# Fitting a nanobody to the helical face of HPr

The target is the phosphocarrier protein HPr from an Acholeplasmataceae bacterium. Its binding site poses a mixed chemical problem: helices display methionine, leucine and isoleucine side chains among polar groups and charges of both signs. A binder has to cover the greasy surface while leaving partners for any polar groups it buries. All structures and binding effects described here are predicted by computer, not measured in a laboratory.

Target sequence: MRFVVINEKGIHARPAMEIVLYANKFEEEISIEADNRKVDVKSILGLMSLGMYKGQEFTVYVKGPNEEEVMKKIETLLVGNGLAKRI

Starting nanobody: QVQLQESGGGLVQAGGSLRLSCAVSGSGQRVKALDWYRQAPGKQRELVASLLSSGDTAYADSVKGRFTITRDNAKNTVYLQMNSLKPEDTAVYYCHAEATGLYDPRRFYKYWGQGTQVTVSS

Folding the sequences together gives this model.
């Protein structure tokens, strides 16, 4: 599932920590790929290392028993908090 | 490399308080995040609180307003102050660290403590 960052300040420390906290609720593997770099969303250092700014496109990957349900929950988090929109 | 040692767990009645400690030792890496996780019997491990080297903190919704993560740099120790404890907080609590290489910020390392048991009786 592909997204673009719409938050003016990008995915800085505060939104990154909230994403990591949410992702850690699930047993599924959750990854983000941007600029040919793929990182574990359950890692705060990994997520922040992407340096995602407004207009950055990224792809979310979910793998596991409930991958479709978890993907929708991640989409709702990103879209519902005004961090990204689906493209 | 980094080593983590938890302490301060025990048995406490509901409504009580505990302070967990995590002693951070070792060298050769830059610790950038220190976290507390917990795992209750039969449940998956969950992130409870996180503290970045910047000073930023974040908490799971289930503990917001009750738990506080802090660091004492002089003692190289991270604390989790747990107030208004509930039976649902019963778990093994783990200290966790994320670090970068000393000279390579793109090299990431993760470390776990051995855990300390917290039991909250009703």
């Amino acid at each position: 599932m592909r997204f673009v960052v719409i938050n003016e300040k990008g995915i800085h420390a505060r939104p990154a920590m909230e994403i990591v906290l949410y992702a850690n609720k699930f047993e599924e593997e959750i990854s983000i790929e941007a600029d040919n770099r793929k990182v574990d969303v359950k890692s705060i250092l990994g997520l922040m290392s992407l340096g995602m700014y407004k207009g950055q496109e990224f792809t979310v990957y979910v793998k596991g028993p409930n991958e479709e349900e978890v993907m929708k929950k991640i989409e709702t988090l990103l879209v519902g908090n005004g961090l990204a929109k689906r493209i | 490399q980094v080593q983590l040692q938890e302490s301060g767990g025990g048995l406490v009645q509901a409504g009580g308080s505990l302070r967990l400690s995590c002693a951070v030792s070792g060298s050769g890496q830059r610790v950038k995040a220190l976290d507390w996780y917990r795992q209750a019997p039969g449940k998956q491990r969950e992130l409870v609180a996180s503290l970045l080297s910047s000073g930023d903190t974040a908490y799971a919704d289930s503990v917001k307003g009750r738990f506080t993560i802090t660091r004492d740099n002089a003692k190289n120790t991270v604390y989790l102050q747990m107030n208004s404890l509930k039976p649902e907080d019963t778990a093994v609590y783990y200290c966790h660290a994320e670090a970068t290489g000393l000279y390579d910020p793109r090299r990431f390392y993760k470390y776990w403590g051995q855990g300390t048991q917290v039991t909250v009786s009703s």

Residues are numbered sequentially along each chain, not by an antibody scheme. Each variant is built on and compared with the baseline, the best design so far.

## 1. L52->R

L52->R gives a large predicted loss, and the starting design remains the baseline. The nanobody's L52, in CDR2, rests against target M17 and I44. With arginine there, the model cannot place the binder reliably. A charge beside these nonpolar residues may be costly in this setting, but there are no new contacts to check that idea against.

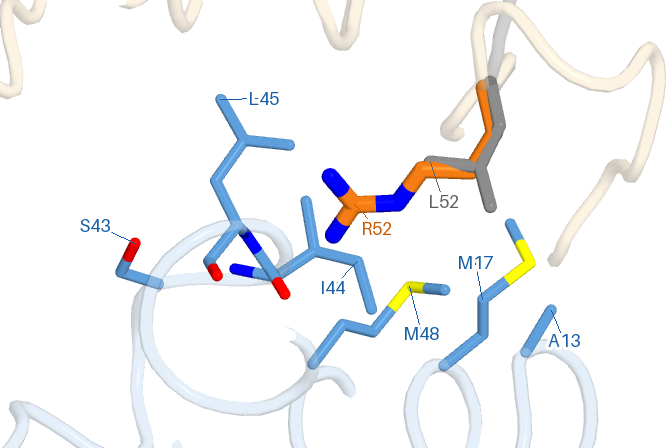
L52->R laid onto the baseline pose near target M17, I44 and M48, with the old side chain gray, the new one orange and target residues blue. The close-ups each come from a single predicted structure, whose polar contacts are dashed; the text counts only contacts that most of the models share.

## 2. S50->I

With S50->I, predicted binding is improved. The small CDR2 serine only grazes target M17, whereas isoleucine lies against both M17 and L21. It probably fills a gap and shields that hydrophobic helix surface from water. I50 joins the baseline.

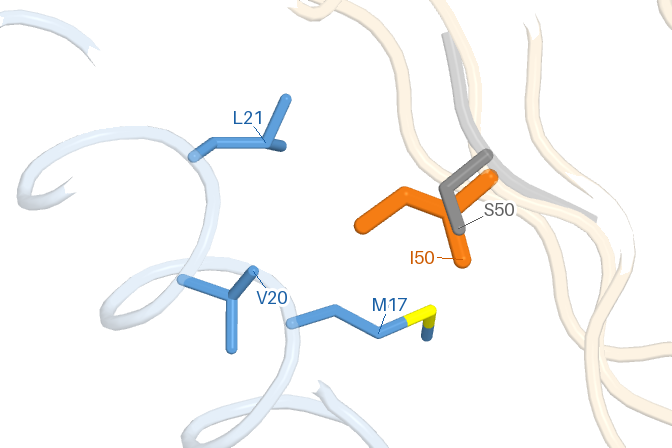
S50->I beside target M17, V20 and L21.

## 3. K32->D

K32->D leaves predicted binding essentially unchanged and is not kept. Lysine and aspartate at this CDR1 position both touch target L45, while the binder's F108 loses its contact with target G46. Reversing the charge matters little, plausibly because a leucine offers neither charge a partner.

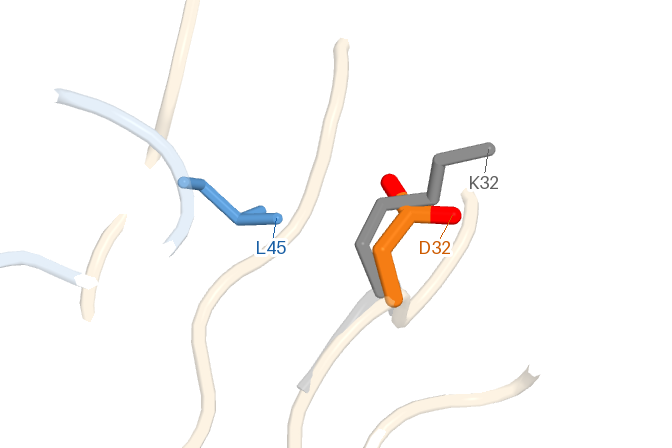
K32->D next to target L45.

## 4. F108->Y

After F108->Y, the nanobody is about as likely to bind as before, by the model. The CDR3 phenylalanine covers target L45, G46 and S49. Tyrosine keeps L45 and G46 but loses S49, and its hydroxyl finds no hydrogen bond to the target. The baseline retains phenylalanine.

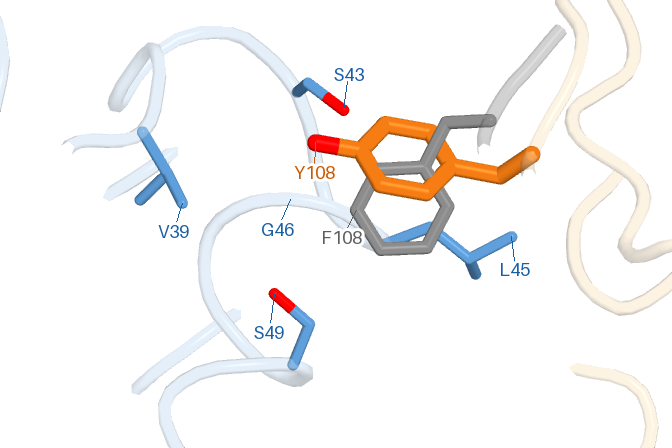
F108->Y with target S43, L45, G46 and S49.

## 5. K32->N + E98->M

The pair K32->N + E98->M sharply reduces predicted binding and is discarded. In the baseline, binder K32 touches target L45, while E98 in CDR3 hydrogen-bonds to target S43 and to the backbone of I44 and L45. The variant has no dependable bound structure. Methionine cannot replace those bonds, which makes it the likelier cause, though the two substitutions are not separated here.

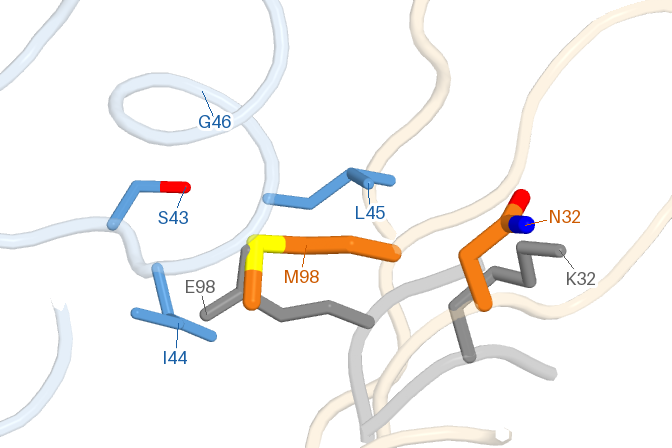
K32->N + E98->M near target S43, I44, L45 and G46.

## 6. E98->F

E98->F alone produces a large predicted loss, with no trustworthy docking, so the glutamate stays. Target I44 and L45 lie at the start of a helix, where backbone NH groups lack partners within the helix itself. A carboxylate suits such a spot and can also accept a bond from S43. Phenylalanine would cover these donors without satisfying them.

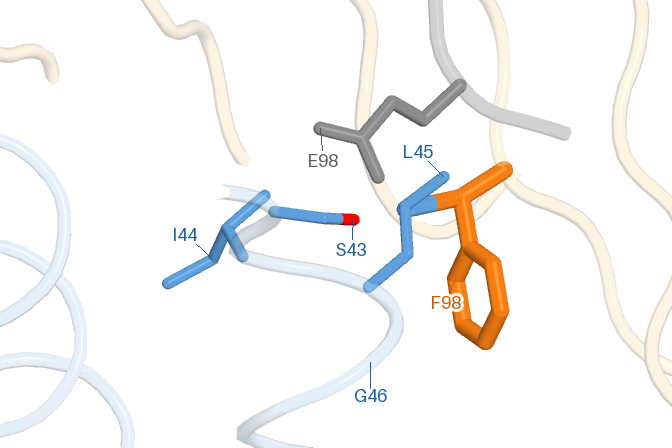
E98->F beside target S43, I44 and L45.

## 7. I50->S + D56->S

By the model, I50->S + D56->S makes the nanobody much less likely to bind, and both are dropped. In CDR2, the first removes the isoleucine covering target M17 and L21, and the second replaces an aspartate that brushes A13 and M17. No convincing complex emerges. The starting design docks with serine at 50, so that reversal alone seems an incomplete explanation.

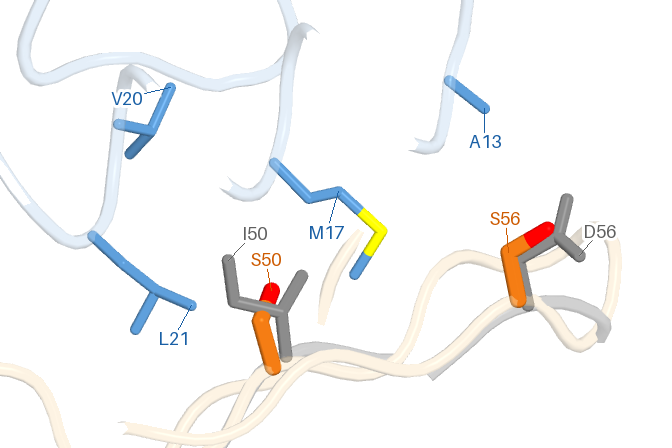
I50->S + D56->S near target A13, M17, V20 and L21.

## 8. K32->M

K32->M brings a predicted gain and enters the baseline. The binder residue meets target L45 both before and after, so the difference presumably lies in the nature of the contact. Methionine is long and flexible like lysine but uncharged, and should suit a leucine better than either lysine or aspartate does.

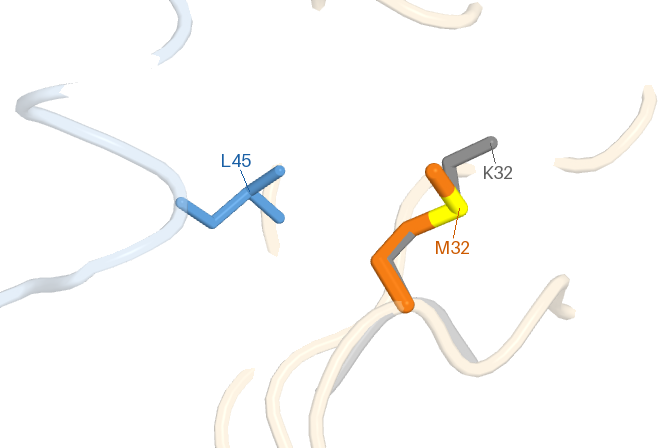
K32->M against target L45.

## 9. M32->L + I50->S

Predicted binding is greatly reduced by M32->L + I50->S, and the baseline stands. Binder M32 had covered target L45, and I50 had covered M17 and L21, but now the model settles on no clear arrangement. Losing the isoleucine probably hurts, given variant 2. Whether a branched leucine fits at 32 cannot be judged from this pair.

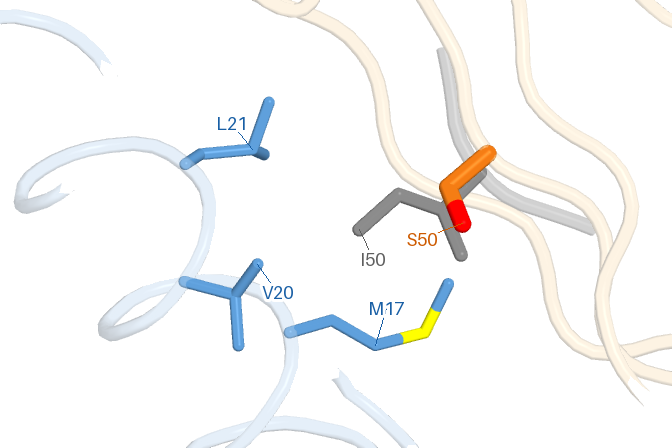
I50->S with target M17, V20 and L21.

## 10. A33->N + Y103->A

With A33->N + Y103->A, the nanobody is more likely to bind, by the model, and both substitutions carry forward. In CDR1, alanine hardly reaches target I44, while the larger asparagine sits against it. Position 103, in CDR3, makes no lasting target contact as either tyrosine or alanine. The closer fit to I44 is the visible change, but an indirect effect on the CDR3 loop could also contribute.

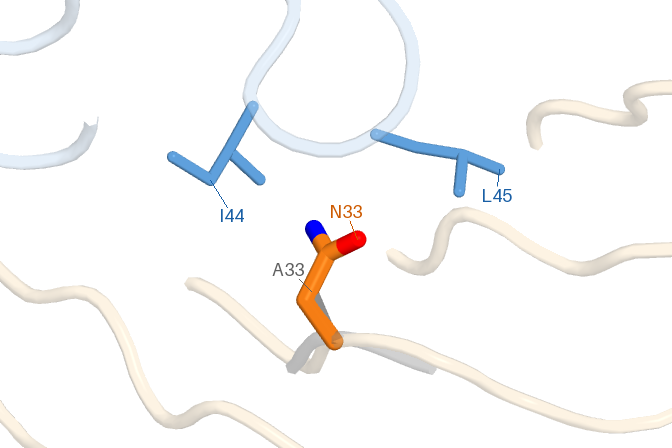
A33->N near target I44 and L45.

## 11. L52->R + S54->E

Combining L52->R + S54->E improves predicted binding, and the pair joins the baseline. Binder L52 touches target M17, I44 and M48. Arginine keeps M17 and I44, probably through its hydrocarbon stem, and trades M48 for A13. The binder's D56 also settles against M17. Position 54 stays clear of the target as serine or glutamate.

The same arginine causes a large predicted loss in variant 1, so its surroundings appear to matter. E54 may balance its charge, or the substitutions adopted in between may steady the interface. Neither member of the pair can take sole credit.

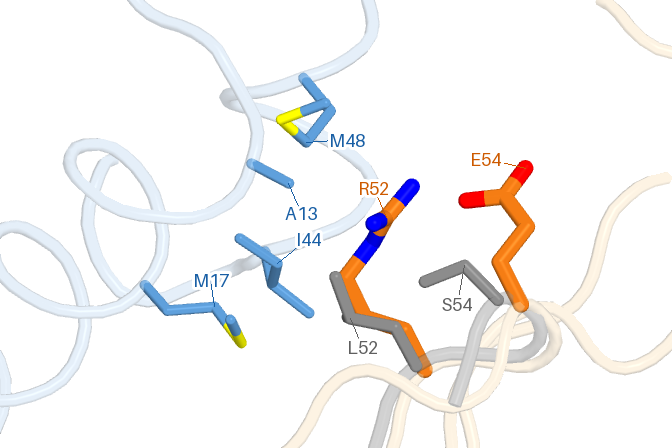
L52->R + S54->E with target A13, M17, I44 and M48.

## 12. D56->R

A large predicted loss follows D56->R, which is not adopted. The new CDR2 side chain still touches target M17, but brings a positive charge close to target R14. Binder T57 loses its backbone hydrogen bond to R14, and binder R52 slips from M17 and I44 toward M48. Repulsion between like charges plausibly unsettles the loop.

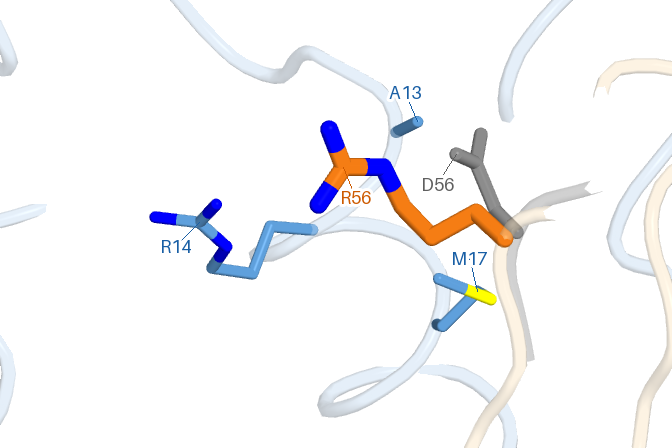
D56->R beside target A13, R14 and M17.

## 13. D56->G

D56->G reduces predicted binding, though less severely, and aspartate is retained. Glycine makes only glancing contact with target M17, while binder R52 leaves I44 and picks up M48. No repelling charge is added this time, which suggests that the aspartate is useful in itself, perhaps by holding CDR2 in shape.

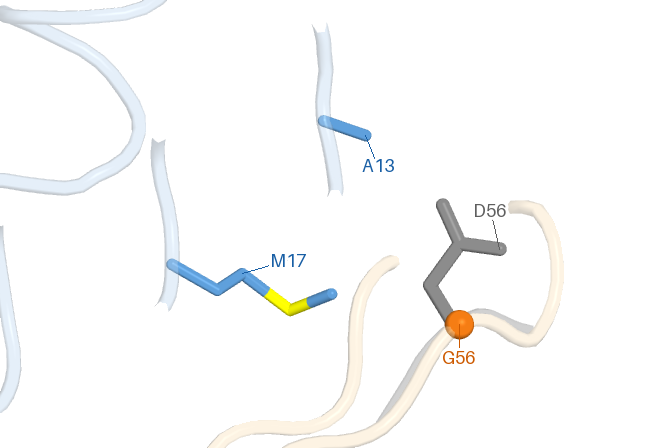
D56->G near target A13 and M17.

## 14. M32->K + R52->L

Restoring the starting residues with M32->K + R52->L makes binding less likely, by the model, so the baseline is kept. Binder K32 still touches target L45, and L52 keeps M17 and I44 while exchanging A13 for M48. Variant 8 suggests that giving up methionine explains some of the loss, so this pair does not isolate the value of R52.

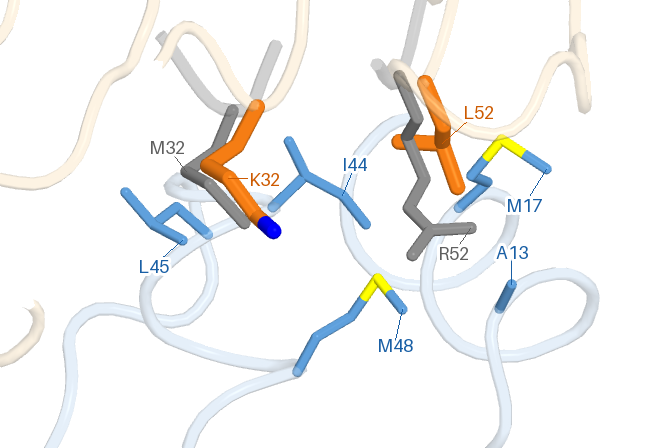
M32->K + R52->L with target A13, M17, I44, L45 and M48.

## 15. I50->F

For I50->F, predicted binding falls steeply, and isoleucine stays. Binder I50 by now spans target M17, V20 and L21. Phenylalanine keeps M17 but gives up V20 and L21 and reaches I44 instead. Both residues are hydrophobic, so shape is the likely issue: the rigid ring seems unable to nestle along the helix.

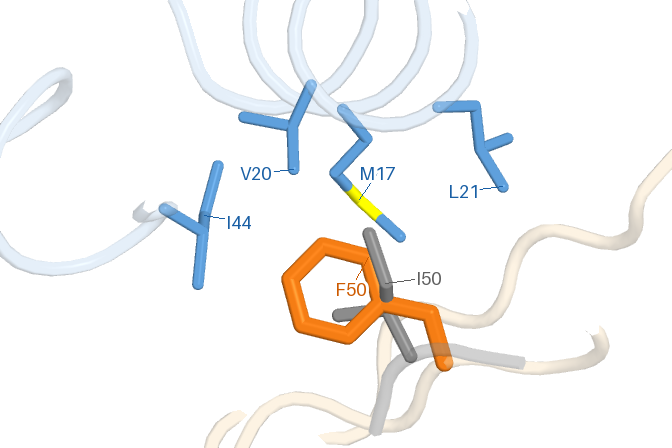
I50->F among target M17, V20, L21 and I44.

## 16. E98->L

E98->L results in a large predicted loss and is set aside. The model finds no credible binding mode once the binder's glutamate no longer hydrogen-bonds to target S43 and the I44 and L45 backbone. Leucine is much closer to glutamate in size than phenylalanine is, so missing hydrogen bonds explain these losses better than bulk does.

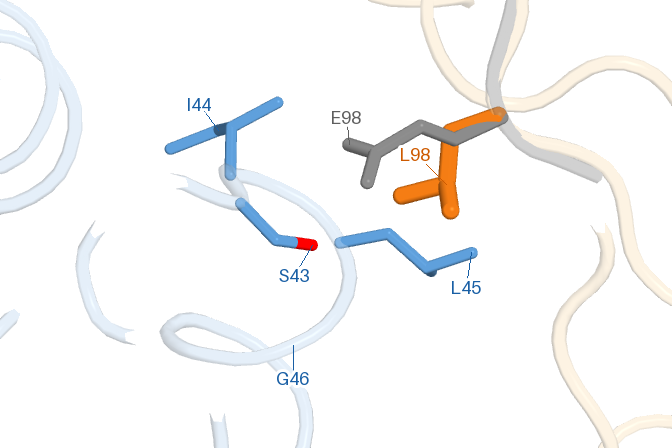
E98->L laid onto the baseline pose near target S43, I44 and L45.

## 17. N33->L

The N33->L variant is far less likely to bind, by the model, and is not kept. Binder N33 rests against target I44, so leucine might seem a natural match, yet no reliable complex is obtained. The contacts do not explain this. Leucine may crowd a space that accommodates alanine or asparagine's flat amide.

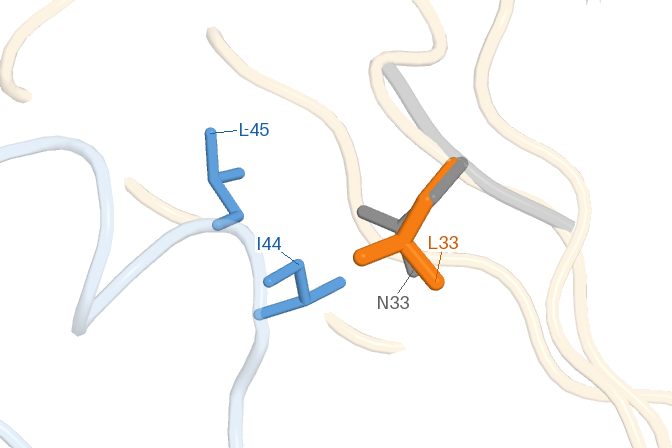
N33->L laid onto the baseline pose beside target I44 and L45.

## What this target wants from a binder

The best design is variant 11, which carries K32->M + A33->N + S50->I + L52->R + S54->E + Y103->A. Its predicted binding is greatly improved over the start, and the model is confident in its interface.

Final nanobody: QVQLQESGGGLVQAGGSLRLSCAVSGSGQRVMNLDWYRQAPGKQRELVAILRSEGDTAYADSVKGRFTITRDNAKNTVYLQMNSLKPEDTAVYYCHAEATGLADPRRFYKYWGQGTQVTVSS

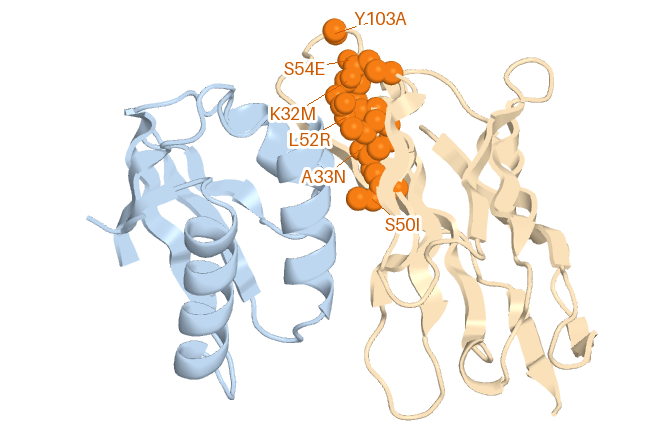
The final complex, with the target pale blue, the binder pale orange and side chains that differ from the start as orange spheres.

The predictions favor a polar anchor with well-fitted hydrophobic contacts around it. The anchor is binder E98, bonded to target S43 and the backbone of I44 and L45. Beside it, target L45 is covered by binder M32, T100 and F108. Uncharged methionine is preferred at 32, tyrosine does about as well as phenylalanine at 108, and a compact residue such as asparagine suits 33, next to target I44.

On the neighboring helix, target M17, V20 and L21 favor a branched aliphatic residue at binder position 50, flanked by L47 and A58. Aspartate is preferred at 56, where it adjoins the backbone hydrogen bond from binder T57 to target R14. Arginine at 52 is favored only in the later setting that includes E54. At the rim, binder Q44 bonds to the backbone of target K25 and binder K110 forms a salt bridge with target D40, though neither is varied here.

The predictions argue against nonpolar residues at 98, a positive charge or glycine at 56, serine or phenylalanine at 50, and leucine at 33. Added hydrophobicity is expected to help only where it fits the surface and leaves the polar anchor intact.